# Reshaping a nanobody against a bacterial DUF433 protein

The target, a bacterial DUF433 domain-containing protein: MPTVQRSIRIQEKTFREIEQIVRESGKEFSAVTNELLEEAVRMQRCSGIVFSEGTAGRRARIAGTGIEVWEVIGAYKSVNKDFNRLQKAYHWLTGQQLRSAVGYYRAYPEEIDRLIKQNEELTREDVHKRYPFLVRGSR

The starting nanobody: QVQLQESGGGLVQAGGSLRLSCAASGSISSAYHATWYRQAPGKQREWVATMLRSGRTFYASSVEGRFTLSRDNAKNTVYLQMNSLKPEDTAVYYCNLFVSGRQYWGQGTQVTVSS

Predicted complex (target, then binder):
């Protein structure tokens, strides 16, 4: 991905907080700073979304829930993008929480579609390993 | 297509414990979530607890701290551990899986808590 170079002054307290993240993550300062800037921009555009570390890297999640956006959007697609059906399936979540995930998907569809596809491929492969006879001629 | 079988219900004294099981004919790891509901006679069905594919759990306030969800993917089973049971927990407990846009239900298991 192309990058541009610009110089900025960072307040000393903020700089030291970034350095702590660098030490904890083992990533380079520029990598951590780019992640933080990108996530901040995305959170400004997409209310109700936060980013946190997962087993496969940092991913968008519905704030306050821990639910990854791709997971909800996979379910949303499975009900033919019928929001009322999605809401019934996730009735313990608010409509605003679910709309936050949908709004993020509208802004970053390629990211979310890739994650859904990756998860479907892993799930299909797990079924093959566990139940090889079920995939012969089944729907 | 997915068949569910609940078990582990029964009669128990207040303060006691039960563990409900929900065994599935298909992989529970492919479900978006697994949910327990309950219905007492003459009342509406009540949400109890949900586990997401990630393992994240949510509980109704009436059971939080007393009930715990877990699962065993190798046995294709979701468990509901119910501790400190109260007479108001008396109900038929139903397991539900949300898979590929469809919800699948078991037939229910009776839990009766005597005072």

Every structure and effect here was predicted by a model, and none was checked by experiment. Residues are numbered sequentially along each chain, not by an antibody scheme.

The site combined helices and loops. At the start, binder H33, W47, T50 and F58 gathered around target W92, while binder Y37 hydrogen-bonded to target H91. Binder L52 and F58 covered target I67, and binder Y32 and F98 lay against the helix bearing target A75. Each round made swaps in the incumbent, the best design so far, and was judged against it.

## L52→V and R53→Q

This pair of CDR2 swaps was predicted to improve binding. Leucine had touched only target I67, whereas the shorter valine also met E71 and W92. Glutamine gave up arginine's hydrogen bond to target N119, but rested on W70 and bonded to E71 through its backbone. Binder S54 gained a bond to target E71 too. Smaller side chains may have let the loop settle closer, and both were carried forward.

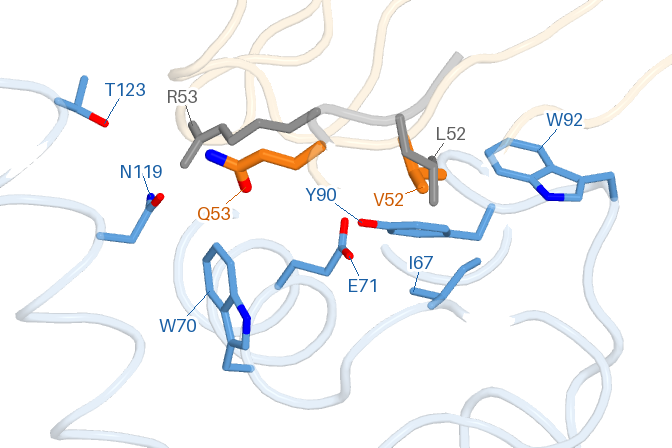
L52→V and R53→Q near target I67, W70, E71 and W92, with old side chains gray, new ones orange and target residues blue. Only one of the repeated predictions is pictured each time, with dashes for its possible hydrogen bonds; the text follows the consensus of the predictions, so the two can differ.

## Y32→L and G101→D

Together, these were predicted to impair binding severely, and the model could not place the variant reliably. In CDR1, binder Y32 had lain on target G74, A75 and S78, hydrogen-bonding to the G74 backbone, which leucine's side chain cannot do. In CDR3, binder G101 had made backbone bonds to target S78 and R85, perhaps relying on glycine's flexibility. Either change could have been responsible.

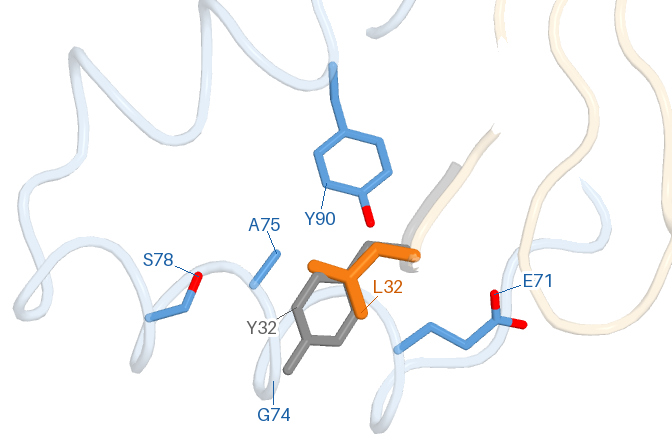
Y32→L beside target G74, A75 and S78.

## H33→L and V52→L

Predicted binding fell sharply with these leucines, and no dependable pose emerged. Binder H33 had nestled against target Y90 and W92 while bonding to the A89 backbone. Leucine offers neither a ring nor a polar group. The other swap undid the valine that had touched target I67, E71 and W92, so the incumbent stayed.

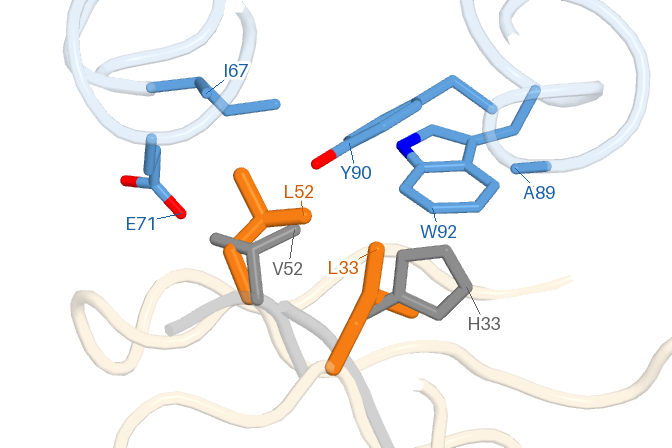
H33→L and V52→L, overlaid on the incumbent's pose, near target I67, Y90 and W92.

## F58→L and S100→N

The model predicted that this pair would greatly impair binding. In CDR2, leucine still met target I67 and W92 but lost phenylalanine's reach to T65. Binder V52 also lost target W92, and binder S30 lost T123, although binder Y37 gained packing on H91. Binder position 100, in CDR3, only grazed target S78 before and after, making the missing ring the likelier cause.

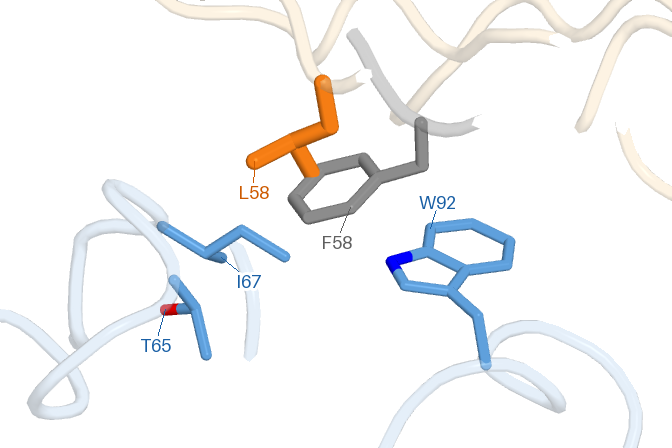
F58→L against target T65, I67 and W92.

## Q53→I, S54→N and R56→Q

These CDR2 swaps were predicted to improve binding and gave a new incumbent. Isoleucine packed against target E71 as well as W70, plausibly because an indole ring and a glutamate's carbon stem both suit a nonpolar neighbour. Asparagine traded serine's bond to target E71 for one to the G66 backbone. Glutamine rested on G66, as arginine had. No one swap could claim the gain.

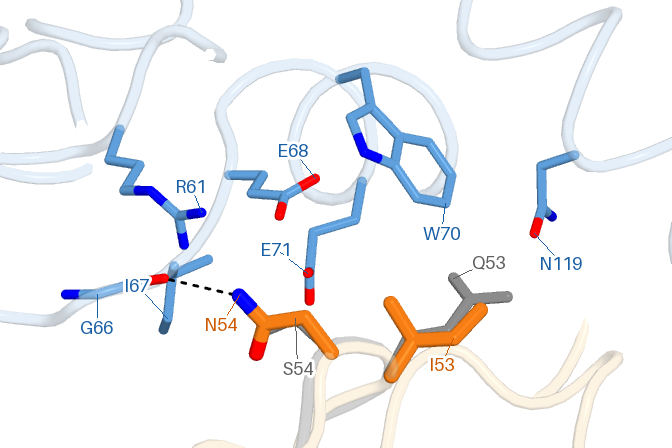
Q53→I and S54→N near target G66, W70 and E71.

## S30→G, V52→Q and F58→L

This combination was predicted to impair binding heavily, leaving the docking uncertain. Glycine removed the CDR1 side chain that had touched target T123. Glutamine put a polar amide where valine had met target I67 and W92, and leucine removed the ring covering those same residues. That hydrophobic patch may have been disturbed from both sides.

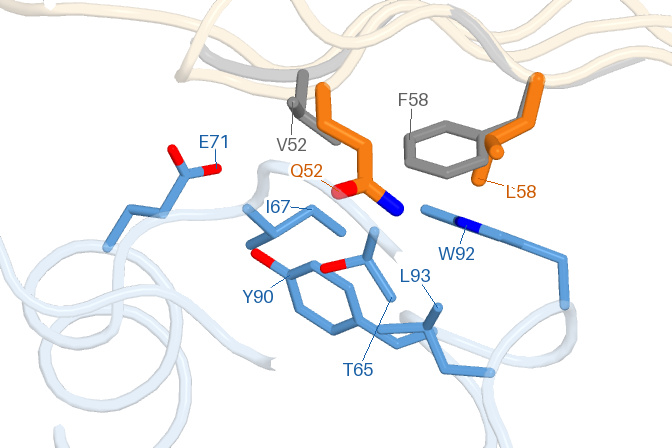
V52→Q and F58→L, overlaid on the incumbent's pose, near target T65, I67 and W92.

## N54→S and F58→Y

Here the swaps were predicted to impair binding badly. Serine exchanged the bond to target G66 for one to E71. Tyrosine stayed on target I67 and W92 and bonded to the I67 backbone, but no longer packed on T65. An added hydroxyl must shed water to enter an interface, and its new bond may not have repaid that cost.

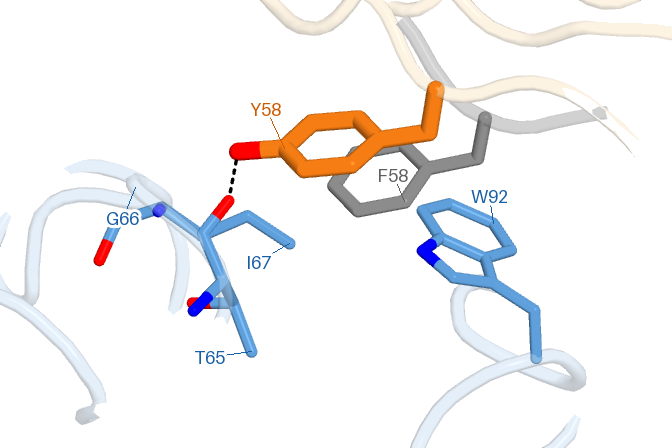
F58→Y beside target T65, I67 and W92.

## I53→W, F98→L and S100→Q

A steep loss of binding was predicted for this trio, which had no trustworthy pose. Tryptophan brought much more bulk to where isoleucine had met target W70 and E71. In CDR3, leucine replaced a ring spanning target A75, V79 and A89, while binder S100 had hardly touched S78. Crowding at binder position 53 or a gap at 98 could explain the loss.

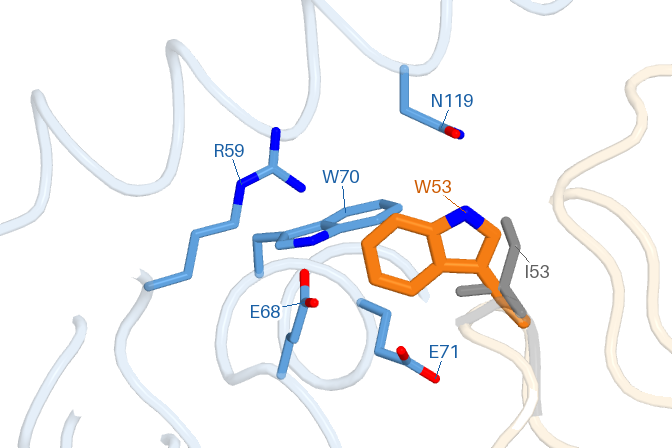
I53→W, overlaid on the incumbent's pose, near target W70 and E71.

## N54→S and S100→Q

This pairing was predicted to improve binding, and it became the incumbent. The restored serine left the target G66 backbone and engaged E71 through both its hydroxyl and its backbone, a good match for a carboxylate that accepts hydrogen bonds. Glutamine merely brushed target S78, so the contacts pointed to serine, without proving it. The result also cast suspicion on F58→Y, serine's earlier partner.

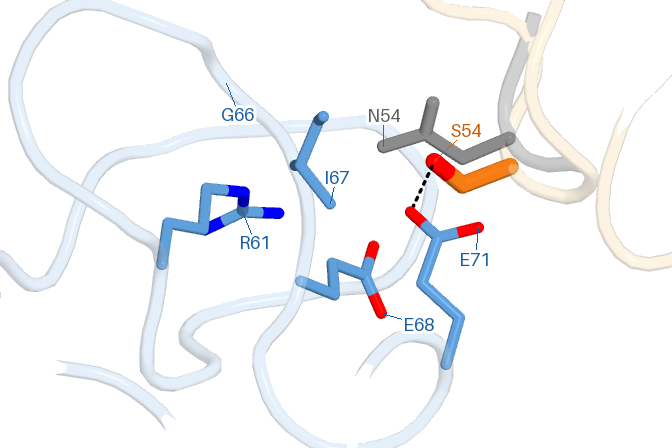
N54→S near target G66 and E71.

## H33→L and I53→Q

These swaps were predicted to leave binding about the same, and the incumbent was kept. Leucine packed on target A89 and Y90, giving up W92 and the bond to A89. Binder Y37 lost its bond to target H91, but binder V52 regained W92. Glutamine preserved isoleucine's contacts with target W70 and E71. Histidine thus looked replaceable here, hinting that V52→L had been the earlier liability.

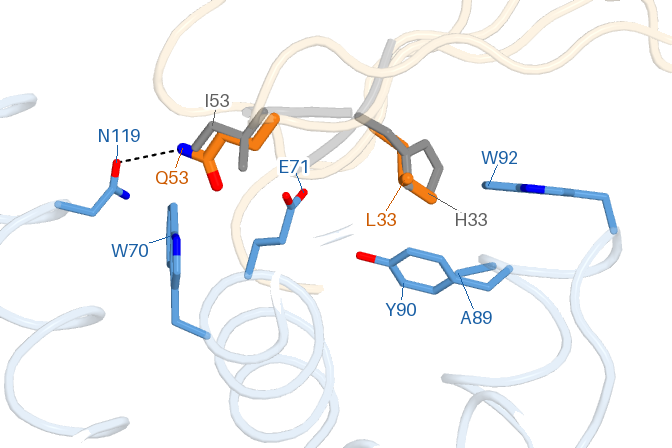
H33→L and I53→Q near target W70, E71, A89 and Y90.

## A34→M, F58→Y and V99→I

The set was predicted to impair binding. Binder positions 34, in CDR1, and 99, in CDR3, had no lasting target contact before or after, so any effect there was presumably indirect. Tyrosine kept target I67 and W92 but replaced packing on T65 with a bond to its backbone. Binder I53 also lost its backbone bond to target E71.

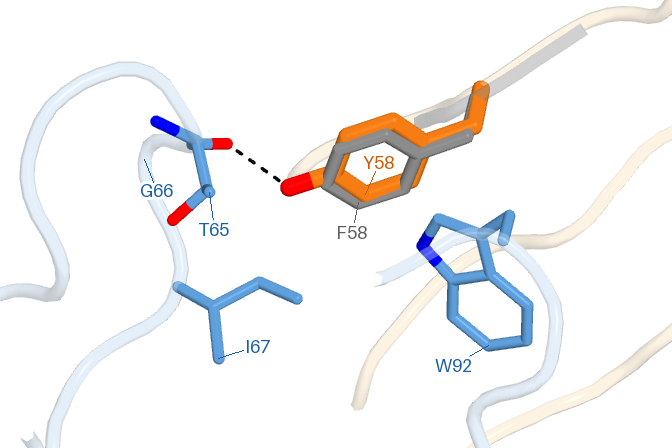
F58→Y among target T65, G66, I67 and W92.

## S29→M and I53→Q

Binding was predicted to be strongly impaired by this pair, and the nanobody shifted. In CDR1, serine had skimmed target T123 and D126, whereas methionine found no stable partner. Glutamine stopped packing on target E71 but bonded to N119, and binder S54 gained a bond to target G66. Farther away, binder N73 lost target R130 and binder F98 lost V79. Since I53→Q had been tolerated before, the bulkier methionine may have driven the shift.

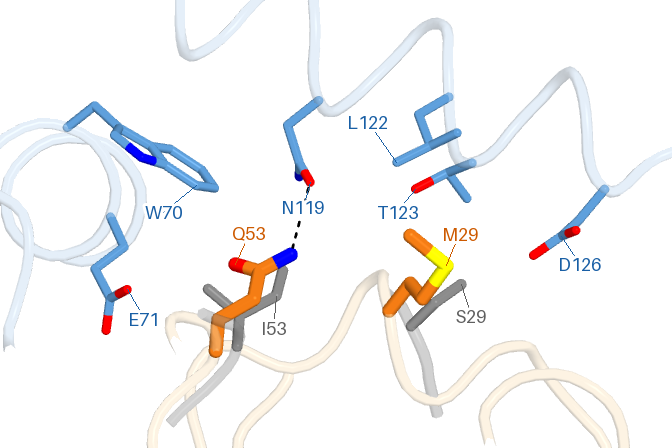
S29→M and I53→Q near target W70, E71, N119, T123 and D126.

## I53→Q and F58→Y

The prediction was that these would impair binding by a wide margin. Glutamine retained only target W70, and tyrosine only W92. Binder V52 and S54 lost their packing and side-chain bond, respectively, to target E71, and binder F98 left V79. Binder S54 and Q56 bonded to the target G66 backbone instead, apparently a poor exchange.

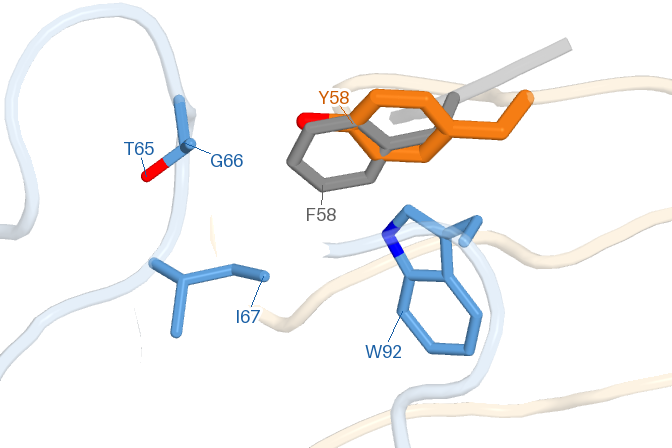
F58→Y with target T65, G66, I67 and W92.

## Q56→S and F58→Y

These neighbouring swaps were predicted to impair binding drastically, with no convincing placement on the target. Serine shortened the side chain that had rested on target G66, while tyrosine added a hydroxyl to the ring over T65, I67 and W92. Both faced the same target loop, and their effects could not be separated.

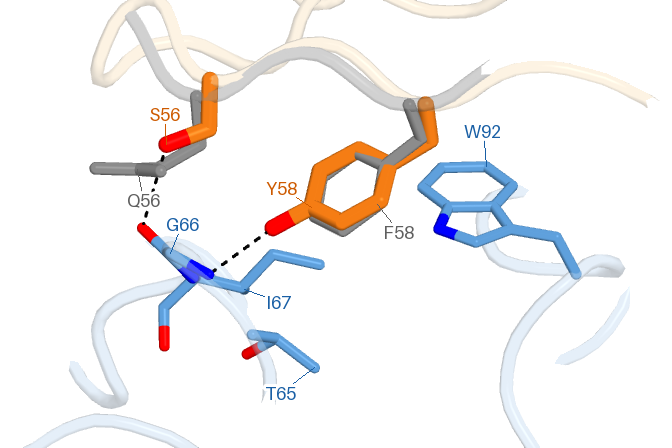
Q56→S and F58→Y beside target T65, G66, I67 and W92.

## Y32→T and F58→L

Replacing both rings was predicted to impair binding markedly, and the pose was left unresolved. Binder Y32 had covered target E71, G74 and A75, and binder F58 had covered T65, I67 and W92. Glycine and alanine leave a shallow patch on a helix, which a broad ring probably fills better than threonine.

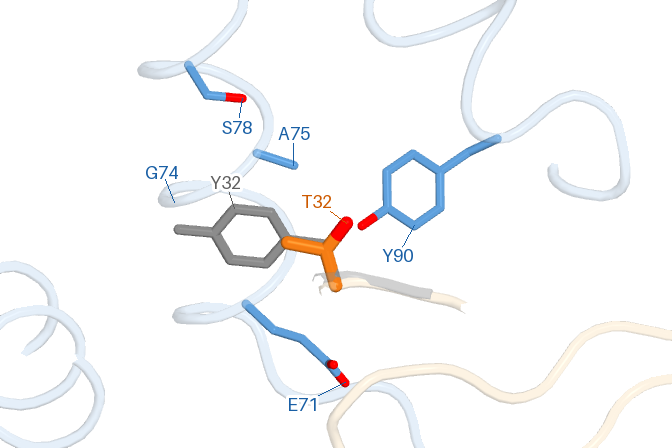
Y32→T, overlaid on the incumbent's pose, against target E71, G74 and A75.

## V52→I and F98→V

Much weaker binding was predicted for this variant, which also lacked a credible pose. Isoleucine added a carbon where valine had fitted against target I67 and E71. The new valine was probably too short to bridge target A75, V79 and A89 as phenylalanine had. Either could have mattered, and neither was kept.

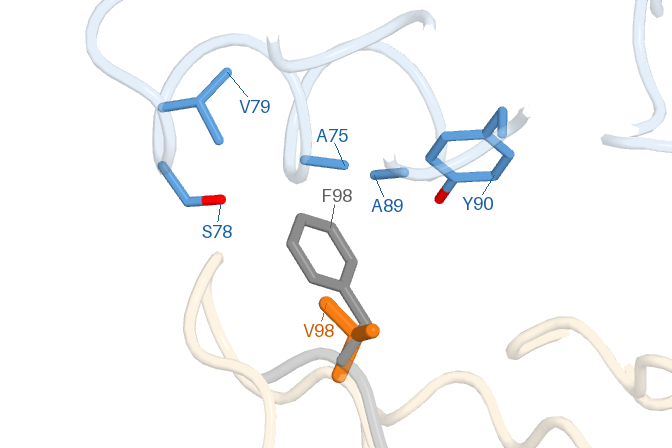
F98→V, overlaid on the incumbent's pose, near target A75, V79 and A89.

## The resulting design

The overall best came from the round pairing N54→S with S100→Q: QVQLQESGGGLVQAGGSLRLSCAASGSISSAYHATWYRQAPGKQREWVATMVISGQTFYASSVEGRFTLSRDNAKNTVYLQMNSLKPEDTAVYYCNLFVQGRQYWGQGTQVTVSS

It differed from the start by L52→V, R53→I, R56→Q and S100→Q. It was predicted to bind far better, and the model was confident in its interface.

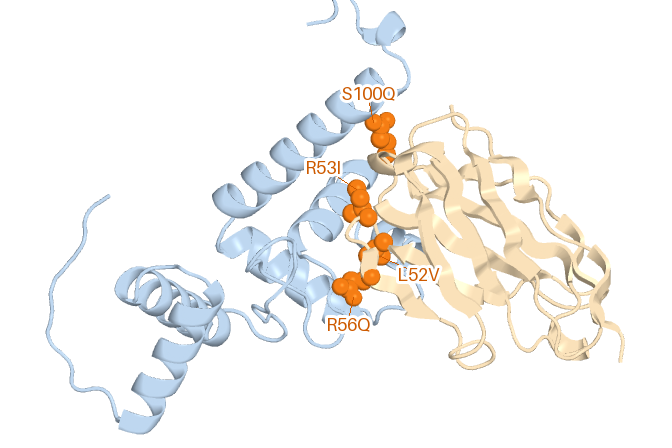
The final complex, with the target pale blue, the binder pale orange and side chains that differ from the start as orange spheres.

## What this target wants

The predictions favored a compact CDR2 around target I67, W70 and E71. That meant a small hydrophobic valine at binder position 52, isoleucine at 53, with glutamine sometimes tolerated, and serine at 54 to hydrogen-bond with target E71. Binder Q56 rested on target G66.

They also favored keeping the rings: binder F58 over target T65, I67 and W92, binder F98 over A75, V79 and A89, and binder Y32 over G74 and A75. Binder H33, Y37, W47 and T50 surrounded target H91 and W92, though leucine could stand in at 33 in one setting. Binder G101 supplied backbone bonds to target S78 and R85, and binder N73 and N76 held target R130.

The predictions argued against leucine or tyrosine at binder position 58, smaller residues at 32 and 98, anything larger than valine at 52, tryptophan at 53, methionine at 29 and aspartate at 101. Because swaps always came in groups, the evidence was strongest at 58, where every variant lost ground whatever its partners. Even a new hydrogen bond there did not rescue predicted binding, which favored the plain phenylalanine ring.